The surface that this antibody covers is rich in lysine, with a greasy patch between helices and exposed loop backbone nearby. It belongs to a helix-turn-helix domain-containing protein from Flavobacteriales, a fold best known for binding DNA. The binder is an Fv, a heavy and a light variable domain. All structures and effects described here are computed from models and interface scores; none is measured.

Target: MPKKIQIVINEDLDFLEKLLAKTSGSLKKDRVKTLILIKKGKYVYYSDIAKKLGRTEKTVRVWVQDYLKKGISEMLCVRSGGNNTNTI

Starting design: VH: QVQLLQSGAELVRPGASVTLSCKASGYTFADYRMHWVKQTPVRGLDWIGAFILLRNERASNQKVKGRAILTADKSSSTAYMELRSLTSEDSAVYYCTRTSMYILILVWGTGTTVTVSS VL: DVLMTQTPLSLPVSLGGQASISCRSSQSLVNFDGENDLEWYLQKPGQSPKLLIYKGSNRYSGVPDRFSGSGSGTDFTLKISRVETEDLGVYYCFQDKTDQLTFGGGTKLEIK

Predicted structure:
């Protein structure tokens, strides 16, 4: 079953877009883009976001879990994209 | 088939309150935000706000903040909008609308006409 | 808030003719993926609004190819070739770039 987006992003859209503009690196940018796409509320499934970004659904779900556990500042300081703690 | 069936026309007096309903069918109600849009001949379409069922949260048009109260009942798949302290400027057709396929307001309800007159 | 300005407010056209409707936004509607957060809707008399164009230029399913959207950033155009009686109604542009969603003022297409 495709995984539904069951979370709400706390930060304002304006804040996230400004954060994206000052974030460097495609991986960190895609993490911020994920939050923006969820915030806008156009997507129901993580797989749709993953397709939009050219990433796997598991990768997107891991990024969201990092956001939920660590908050946005800590999420961007961690290189979780290269270290996947979930089974692939 | 996604359908949004709205309650019938309302005739109300200034200062009163009215609650409009939007019954959803053909999809998992809790998965999608419900938006509300006001329509008058003079101003056309105006976004009122949205109810975010995942956390029972509201987004609102800042110009109408506090005038519309958005709620939902998941067990009946029905969204509600309560308009309080009505004036003649609240006379309008009100639509509920739902996101689909990357389009924020794709599926539109049938509309409810509210007439505020003394 | 993003101000959406449509012109003209009323647009008379002959059957089989062409119509062109302008929508200008007070700020760029280009999002981070280079796409425009701009839609066009038609409300026919007595009906709810219906989507015609999304992301500035993409026709929604079932929309005839005589409808075309163009433009980017702040200036957008909806063109209708070979206007038919079924095209009668009010056309609205709409932006969802920001979290304060706004419509244009509408353009009434009149067949004359």
């Amino acid at each position: 079953m495709p995984k539904k987006i069951q979370i709400v992003i706390n930060e304002d859209l304006d804040f996230l877009e400004k954060l994206l503009a000052k974030t460097s690196g495609s991986l960190k940018k895609d993490r911020v883009k994920t939050l923006i796409l969820i915030k806008k509320g156009k997507y129901v499934y993580y797989s749709d976001i993953a397709k939009k970004l050219g990433r796997t659904e598991k990768t997107v779900r891991v990024w969201v879990q990092d956001y939920l556990k660590k908050g946005i500042s800590e999420m961007l300081c961690v290189r979780s994209g290269g270290n996947n703690t979930n089974t692939i | 088939q996604v359908q949004l069936l709205q309650s019938g026309a309302e005739l109300v007096r200034p200062g009163a309150s009215v609650t409009l309903s939007c019954k959803a069918s053909g999809y998992t109600f809790a998965d999608y935000r419900m938006h509300w849009v006001k329509q008058t001949p003079v101003r056309g379409l105006d976004w009122i706000g949205a109810f975010i069922l995942l956390r029972n949260e509201r987004a609102s048009n800042q110009k109408v903040k506090g005038r519309a109260i958005l709620t939902a009942d998941k067990s009946s798949s029905t969204a509600y909008m309560e308009l309080r302290s009505l004036t003649s400027e609240d006379s309008a057709v009100y639509y509920c609308t739902r996101t689909s396929m990357y389009i924020l307001i794709l599926v539109w309800g049938t509309g409810t006409t509210v007439t505020v007159s003394s | 808030d993003v101000l959406m300005t449509q012109t003209p407010l009323s647009l008379p056209v002959s059957l089989g003719g062409q119509a062109s409707i302008s929508c200008r936004s007070s700020q760029s509607l280009v999002n981070f993926d280079g796409e425009n957060d701009l839609e066009w809707y038609l409300q026919k008399p007595g009906q709810s609004p219906k989507l015609l164009i999304y992301k500035g230029s993409n026709r929604y399913s079932g929309v005839p190819d005589r409808f075309s959207g163009s433009g980017s950033g702040t200036d957008f155009t909806l063109k209708i070739s070979r206007v038919e009686t079924e095209d009668l109604g009010v056309y609205y542009c709409f932006q969802d770039k920001t979290d304060q969603l706004t419509f244009g003022g509408g353009t009434k297409l009149e067949i004359k």

Residues are numbered sequentially along each chain. At the start, heavy R55 and E57 lie against the target's V8, heavy Y32 against V44, and heavy D31 pairs with K4. Light F32 fills the greasy patch formed by L20, I36, L37 and the carbon chain of K33. Around it, light D33 and E35 pair with K52, D37 with K40 and K42, D96 with K42, and K97 with E17.

Each variant makes two changes at once to the parent, the best design so far, so one variant alone cannot separate their effects.

## Variant 1: heavy L54F, light D99T

Heavy L54, in CDR-H2, packs against the target's Q6. Light D99, in CDR-L3, rests on L13. L54F enlarges the first side chain and adds an aromatic ring; D99T swaps an acid for a neutral, branched residue.

This variant is a far poorer predicted binder, and the parent stays. The model finds no dependable position for either new residue, so there are no new contacts to read. Perhaps the extra bulk at 54 is hard to accommodate, but the model does not show this.

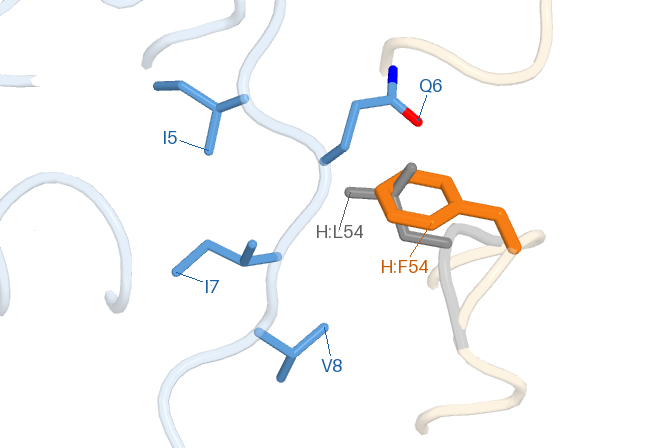
Heavy L54F laid onto the earlier design's pose, with the old side chain in gray, the new one in orange and the target's I5, Q6, I7 and V8 in blue. Each close-up shows one of several predicted models, with close polar atoms joined by dashes; the text goes by what most predictions agree on, which may be fewer bonds.

## Variant 2: heavy L54G, light N31M

L54G removes the side chain that packs on the target's Q6. In CDR-L1, light N31 only grazes K40, and N31M gives it a longer, less polar side chain.

The pair is predicted to be strongly advantageous, and it becomes the new parent. G54 now just brushes Q6, while M31 packs on K40. Heavy R55 gains a side-chain hydrogen bond to the backbone of Y43, and the backbone of light D96 gains one to K40. Less favorably, light D99 now sits near the like-charged D12. A likely contributor is M31's flexible, apolar chain, which suits the carbon chain of a lysine.

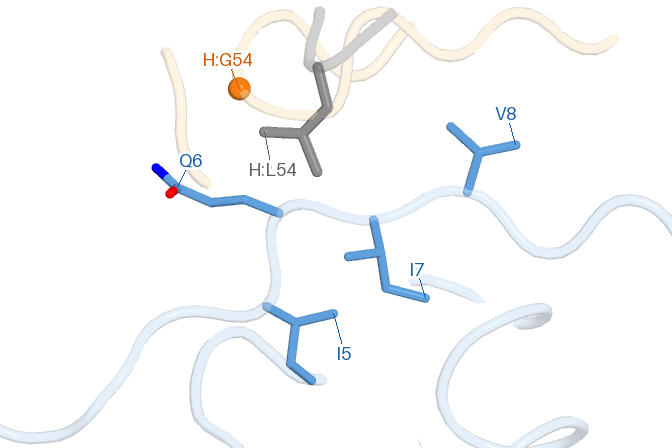
Heavy L54G beside the target's I5, Q6, I7 and V8.

## Variant 3: heavy Y32D, light D99I

Heavy Y32, in CDR-H1, packs on the target's V44. In the new parent, light D99 packs on L13 and its side chain hydrogen-bonds to L13's backbone, despite D12 nearby. Y32D replaces an aromatic ring with a small acid; D99I replaces an acid with a greasy side chain.

Together the changes are predicted to be severely damaging, so the parent is kept. Neither new residue settles into a trustworthy position. The chemistry offers a plausible reason: aspartate is a poor partner for a valine, and isoleucine's side chain cannot make the hydrogen bond to L13.

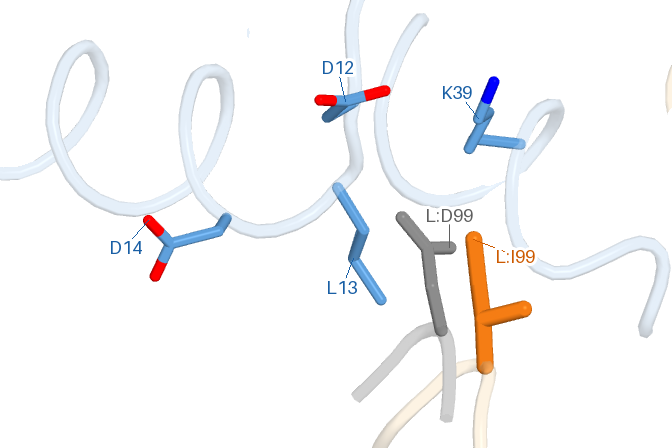
Light D99I beside the target's D12, L13, D14 and K39.

## Variant 4: heavy L104V, light D33N

Heavy L104, in CDR-H3, makes only slight contact with the target's K42. Light D33, in CDR-L1, packs on K52 and forms a salt bridge with it. L104V trims a greasy side chain, while D33N keeps nearly the same shape but removes the charge.

The result is a much poorer predicted binder, and the parent remains. The variant's pose is too uncertain to supply new contacts. The loss of D33's negative charge opposite a lysine is a reasonable suspect, though L104V changes too.

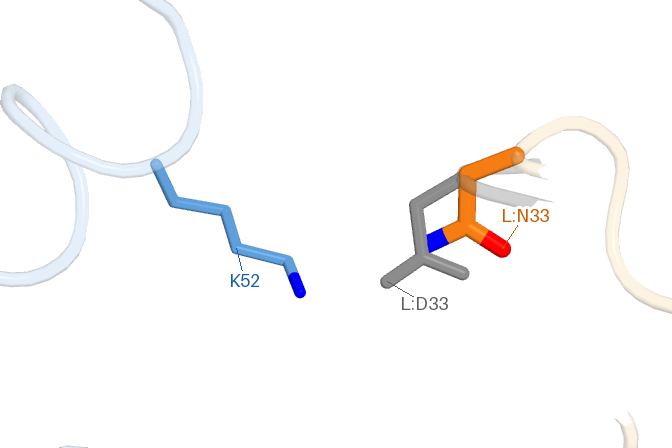
Light D33N laid onto the earlier design's pose, beside the target's K52.

## Variant 5: heavy Y32E, heavy E57Y

Heavy Y32 packs on the target's V44, and heavy E57, in CDR-H2, packs on V8. Y32E puts an acid where the ring was; E57Y does the reverse.

Predicted binding falls sharply, and the parent stays. E32 only skims V44, and Y57 finds no lasting contact. Heavy D31 no longer packs on K4 or V44, and heavy R33 loses its hydrogen bond to the backbone of K39. Light D37 gains a salt bridge with K42, which evidently does not compensate. The charge of E32 probably suits V44 less well than tyrosine's ring.

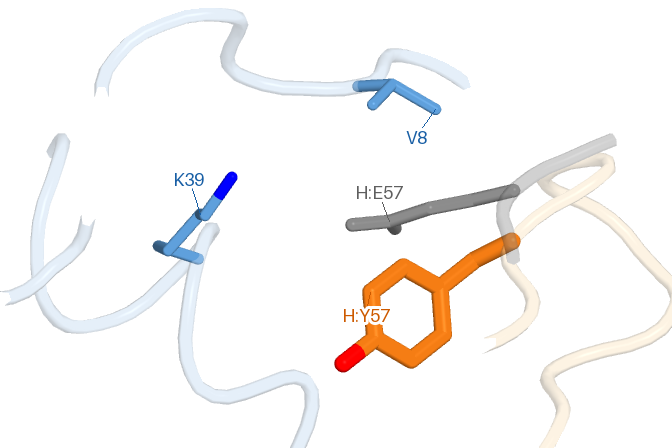
Heavy E57Y beside the target's V8 and K39.

## Variant 6: heavy R33K, heavy R55K

The side chain of heavy R33, in CDR-H1, hydrogen-bonds to the backbone of the target's K39 and K40. That of heavy R55, in CDR-H2, does the same with I5, I38 and Y43, and also packs on I5 and Q6. Both changes keep the positive charge.

This is a poorer predicted binder, though not drastically so, and the parent is retained. K33 merely grazes K39, K40 and G41. K55 still packs on I5 and Q6 but makes none of the three hydrogen bonds. Light E35 gains a salt bridge with K52. The likely reason is that lysine has fewer hydrogen-bonding groups than arginine.

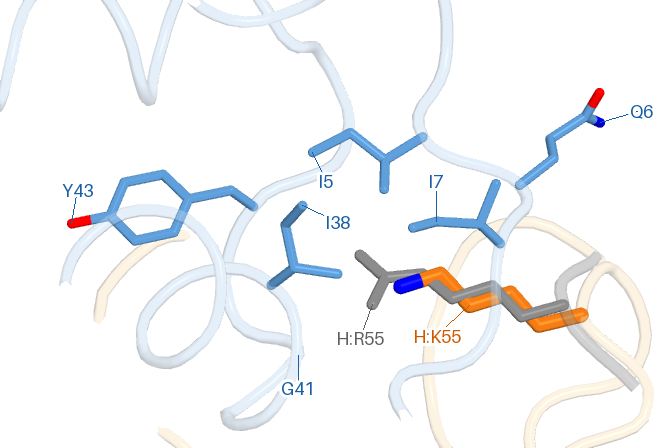
Heavy R55K beside the target's I5, Q6, I7, I38, G41 and Y43.

## Variant 7: heavy R55D, light D33N

Heavy R55 holds the backbone of the target's I5, I38 and Y43, and light D33 pairs with K52. R55D substitutes a short acid for a long base, and D33N again neutralizes the light-chain acid.

The combination is predicted to be highly damaging; the parent is unchanged. No reliable placement emerges for either residue. Aspartate is probably too short to replace arginine's several contacts, while asparagine cannot form D33's salt bridge.

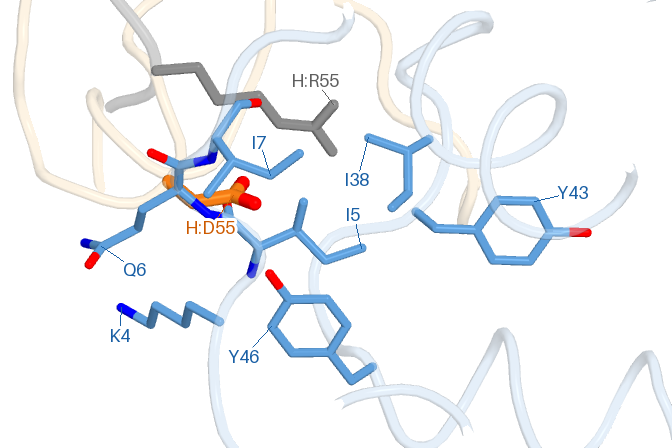
Heavy R55D laid onto the earlier design's pose, beside the target's K4, I5, Q6, I7, I38, Y43 and Y46.

## Variant 8: heavy L104E, light F32E

Heavy L104 lightly touches the target's K42. Light F32, in CDR-L1, packs on L20, K33, I36 and L37. Both changes replace a greasy side chain with an acid.

A far poorer predicted binder results, and the parent carries on. The model cannot place the new side chains with confidence. A charged glutamate probably fits badly among L20, I36 and L37, although the effect of L104E is not separated out.

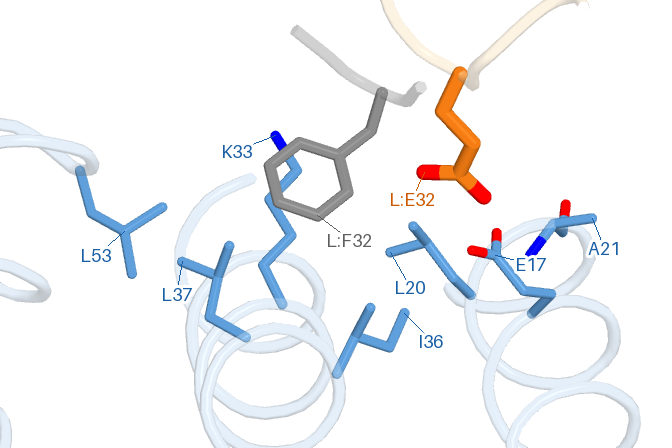
Light F32E laid onto the earlier design's pose, beside the target's E17, L20, A21, K33, I36, L37 and L53.

## Variant 9: light F32R, light D33T

These neighbors in CDR-L1 do different jobs: F32 fills the greasy patch, and D33 pairs with the target's K52. F32R introduces a positive charge, and D33T removes a negative one.

Such a swap is predicted to be very damaging, so the parent is not replaced. Again the modelled pose is too unsure to yield contacts. Arginine's charge is likely unwelcome in an apolar patch that also includes K33, and threonine cannot form a salt bridge with K52.

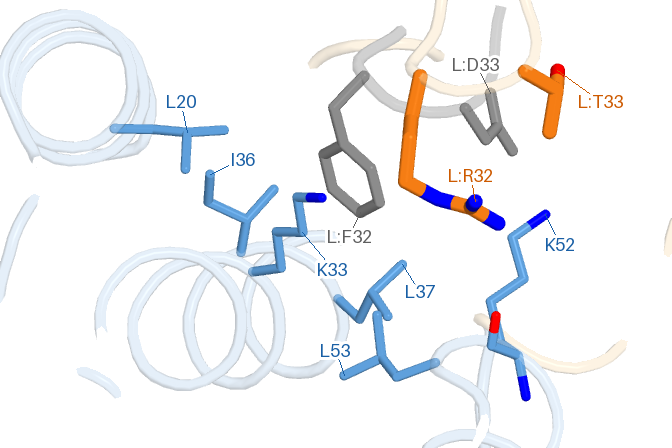
Light F32R and D33T laid onto the earlier design's pose, beside the target's L20, K33, I36, L37, K52 and L53.

## Variant 10: heavy G54Y, light D99E

Heavy G54 brushes the target's Q6. Light D99 packs on L13 and hydrogen-bonds to its backbone, close to D12. G54Y adds a large aromatic side chain; D99E lengthens the acid by one carbon.

The variant is a poorer predicted binder, and the parent holds. Yet Y54 packs on Q6, and E99 keeps its bond to L13 while adding a salt bridge with K39 and packing on D12. Light E35 also pairs with K52. Meanwhile heavy R55 shifts toward V8, giving up its packing on I5 and Q6 and its hydrogen bond to Y43. The cost may lie in that disturbance of R55, which outweighs the local gains.

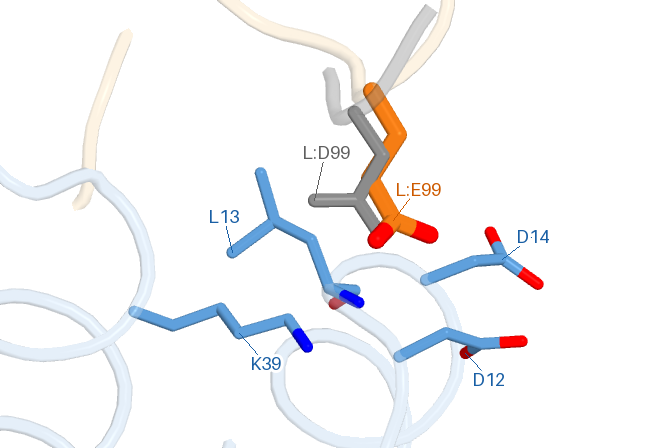
Light D99E beside the target's D12, L13, D14 and K39.

## Variant 11: heavy E57D, heavy I105M

Heavy E57 packs on the target's V8, while heavy I105, in CDR-H3, has no lasting contact. E57D shortens an acid; I105M exchanges a branched greasy side chain for a flexible one.

This is a better predicted binder, and both changes pass into the new parent. D57 still packs on V8, and M105 still touches nothing steadily. Elsewhere contacts are lost: R33's hydrogen bond to K39, M101's packing on K42 and Y102's hydrogen bond to D48. The contacts do not explain the gain.

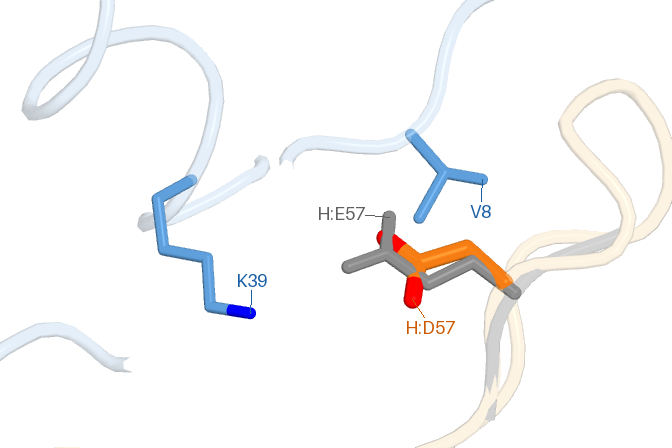
Heavy E57D beside the target's V8 and K39.

## Variant 12: heavy D31T, light D99N

Heavy D31, in CDR-H1, packs on the target's K4 and V44 and forms a salt bridge with K4. Light D99 keeps its contacts with L13 beside D12. Both changes remove a negative charge.

Predicted binding is far poorer, and the parent stays. T31 retains V44 but loses K4 altogether. N99 still packs on L13 without the hydrogen bond, though it no longer brings like charge to D12. Heavy Y102 gains packing on Y43. Losing the salt bridge with K4 is a plausible cause.

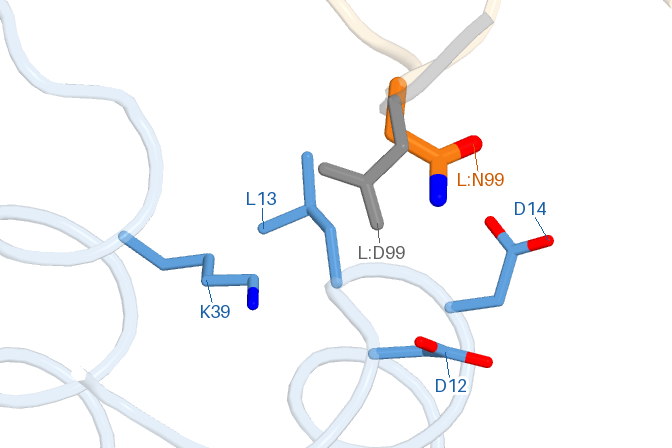
Light D99N beside the target's D12, L13, D14 and K39.

## Variant 13: heavy I52H, heavy M101D

Heavy I52, in CDR-H2, grazes the target's G41. Heavy M101, in CDR-H3, packs on Y43 and D48. I52H brings in a polar ring, and M101D a short acid.

The pair is predicted to be tolerated, with essentially no change, so the parent is kept. H52 has no steady contact, and D101 sits near the like-charged D48. Those contacts would suggest a penalty, and they do not explain why none appears.

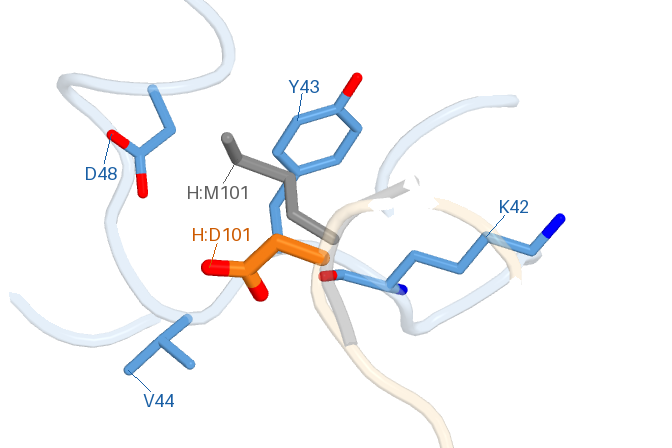
Heavy M101D beside the target's K42, Y43, V44 and D48.

## Variant 14: light F32Y, light K97Q

Light F32 occupies the greasy patch, and light K97, in CDR-L3, forms a salt bridge with the target's E17. F32Y adds only a hydroxyl group; K97Q removes a positive charge.

Even so, the variant is a far poorer predicted binder, and the parent remains. Neither residue has a dependable modelled position. The polar hydroxyl may be unwelcome in the patch, and glutamine cannot form the salt bridge; either loss could matter.

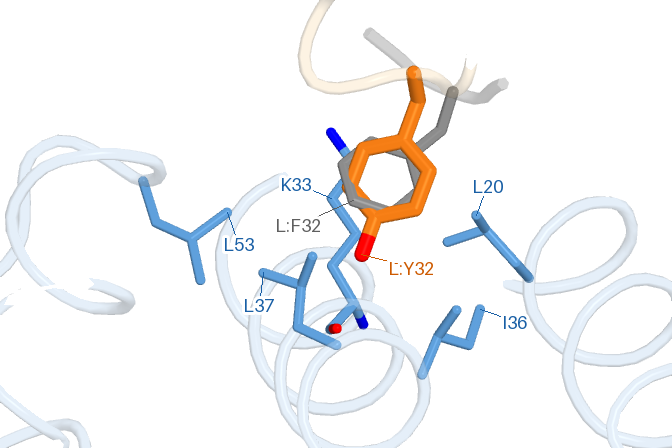
Light F32Y beside the target's L20, K33, I36, L37 and L53.

## Variant 15: heavy R55Y, light F32E

Heavy R55 makes its hydrogen bonds to the target's backbone, and light F32 its apolar contacts. R55Y offers a ring in place of a long base, and F32E returns an acid to the greasy patch.

The changes are predicted to be severely damaging, and the parent is unaltered. The model settles on no clear pose. Tyrosine has fewer hydrogen-bonding groups than arginine, and glutamate's charge suits the patch poorly, so both may contribute.

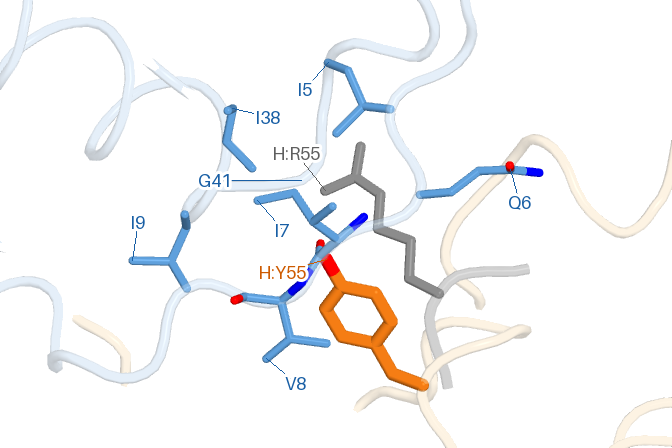
Heavy R55Y laid onto the earlier design's pose, beside the target's I5, Q6, I7, V8, I9, I38 and G41.

## Variant 16: light M31N, light K97R

Light M31 packs on the target's K40, and light K97 pairs with E17. M31N restores the starting residue; K97R keeps the positive charge.

This variant is a much poorer predicted binder, and the parent stands. N31 only skims E17 and K40, whereas R97 keeps the salt bridge and also packs on E17. Farther away, heavy R55 loses its contacts with I5 but gains V8, heavy D31 stops packing on V44, and light D37 gains a salt bridge with K42. Losing M31's apolar contact is a likely factor, but K97R is not cleared.

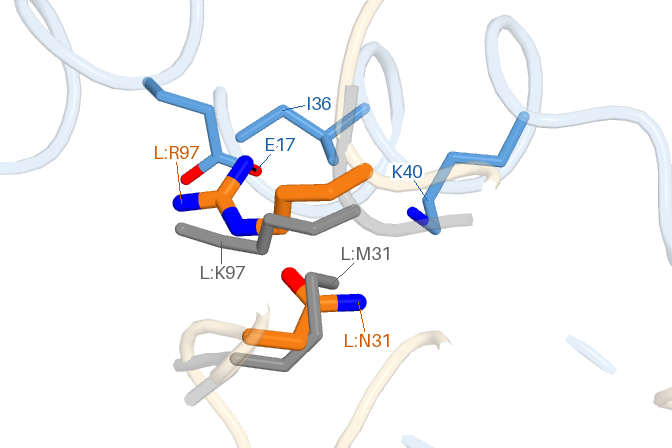
Light K97R and M31N beside the target's E17, I36 and K40.

## Variant 17: heavy S100V, heavy L104A

Both residues are in CDR-H3 near the target's K42: S100 grazes it, and in this parent L104 packs on it. S100V adds a greasy side chain; L104A cuts one back.

The variant is a better predicted binder and becomes the new parent. V100 has no steady contact, and A104 only skims K42. M101 also stops packing on D48. Light K55 is no longer close to the like-charged K42, and that relief may help, but the contacts otherwise give little explanation.

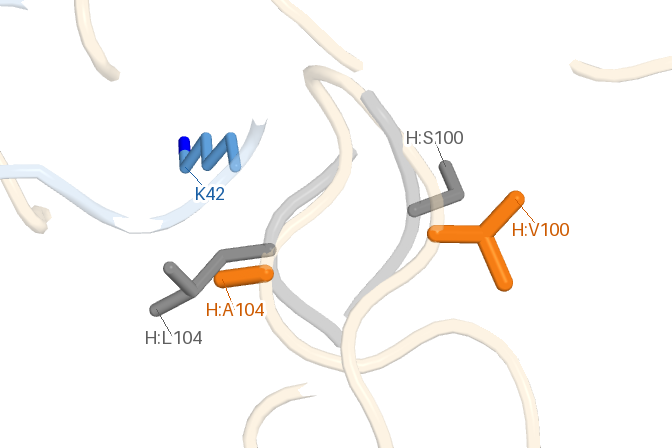
Heavy L104A and S100V beside the target's K42.

## The final design

The last variant is the overall best, and is predicted to bind far better than the start. It carries heavy L54G, E57D, S100V, L104A and I105M, and light N31M.

Final design: VH: QVQLLQSGAELVRPGASVTLSCKASGYTFADYRMHWVKQTPVRGLDWIGAFILGRNDRASNQKVKGRAILTADKSSSTAYMELRSLTSEDSAVYYCTRTVMYIAMLVWGTGTTVTVSS VL: DVLMTQTPLSLPVSLGGQASISCRSSQSLVMFDGENDLEWYLQKPGQSPKLLIYKGSNRYSGVPDRFSGSGSGTDFTLKISRVETEDLGVYYCFQDKTDQLTFGGGTKLEIK

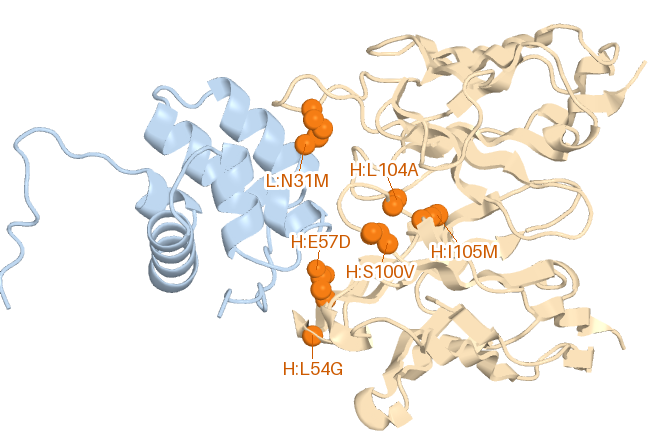
The whole final complex, with the target in pale blue, the binder in pale orange and the side chains that differ from the start as orange spheres.

## What this target wants from a binder

The predictions favor an apolar aromatic side chain at light 32, against the target's L20, K33, I36 and L37. Glutamate, arginine and even tyrosine there all appear in far poorer variants, always with a second change.

They also favor charges that complement the target's. Light D33 faces K52, and every variant with asparagine or threonine there fares far worse. Heavy D31 opposite K4 and light K97 opposite E17 look valuable too, on thinner evidence. Light D37 and D96 pair with lysines but are never changed.

Heavy 55 favors arginine, which reaches several backbone groups; lysine, aspartate and tyrosine all accompany losses. Heavy 32 favors tyrosine against V44 over either acid. Light 31 favors methionine along K40. Light 99 favors aspartate: threonine, isoleucine, asparagine and glutamate all occur in poorer variants, though never alone.

At heavy 54, glycine accompanies a large gain, while phenylalanine and tyrosine accompany losses, so bulk is best avoided there. At heavy 57, a short acid looks preferable to tyrosine. The tip of CDR-H3 seems more forgiving, but its gains come in pairs that the contacts explain poorly. More contacts do not always mean a better prediction: the safer course is to protect the light-chain greasy contact, the salt bridges and R55 first.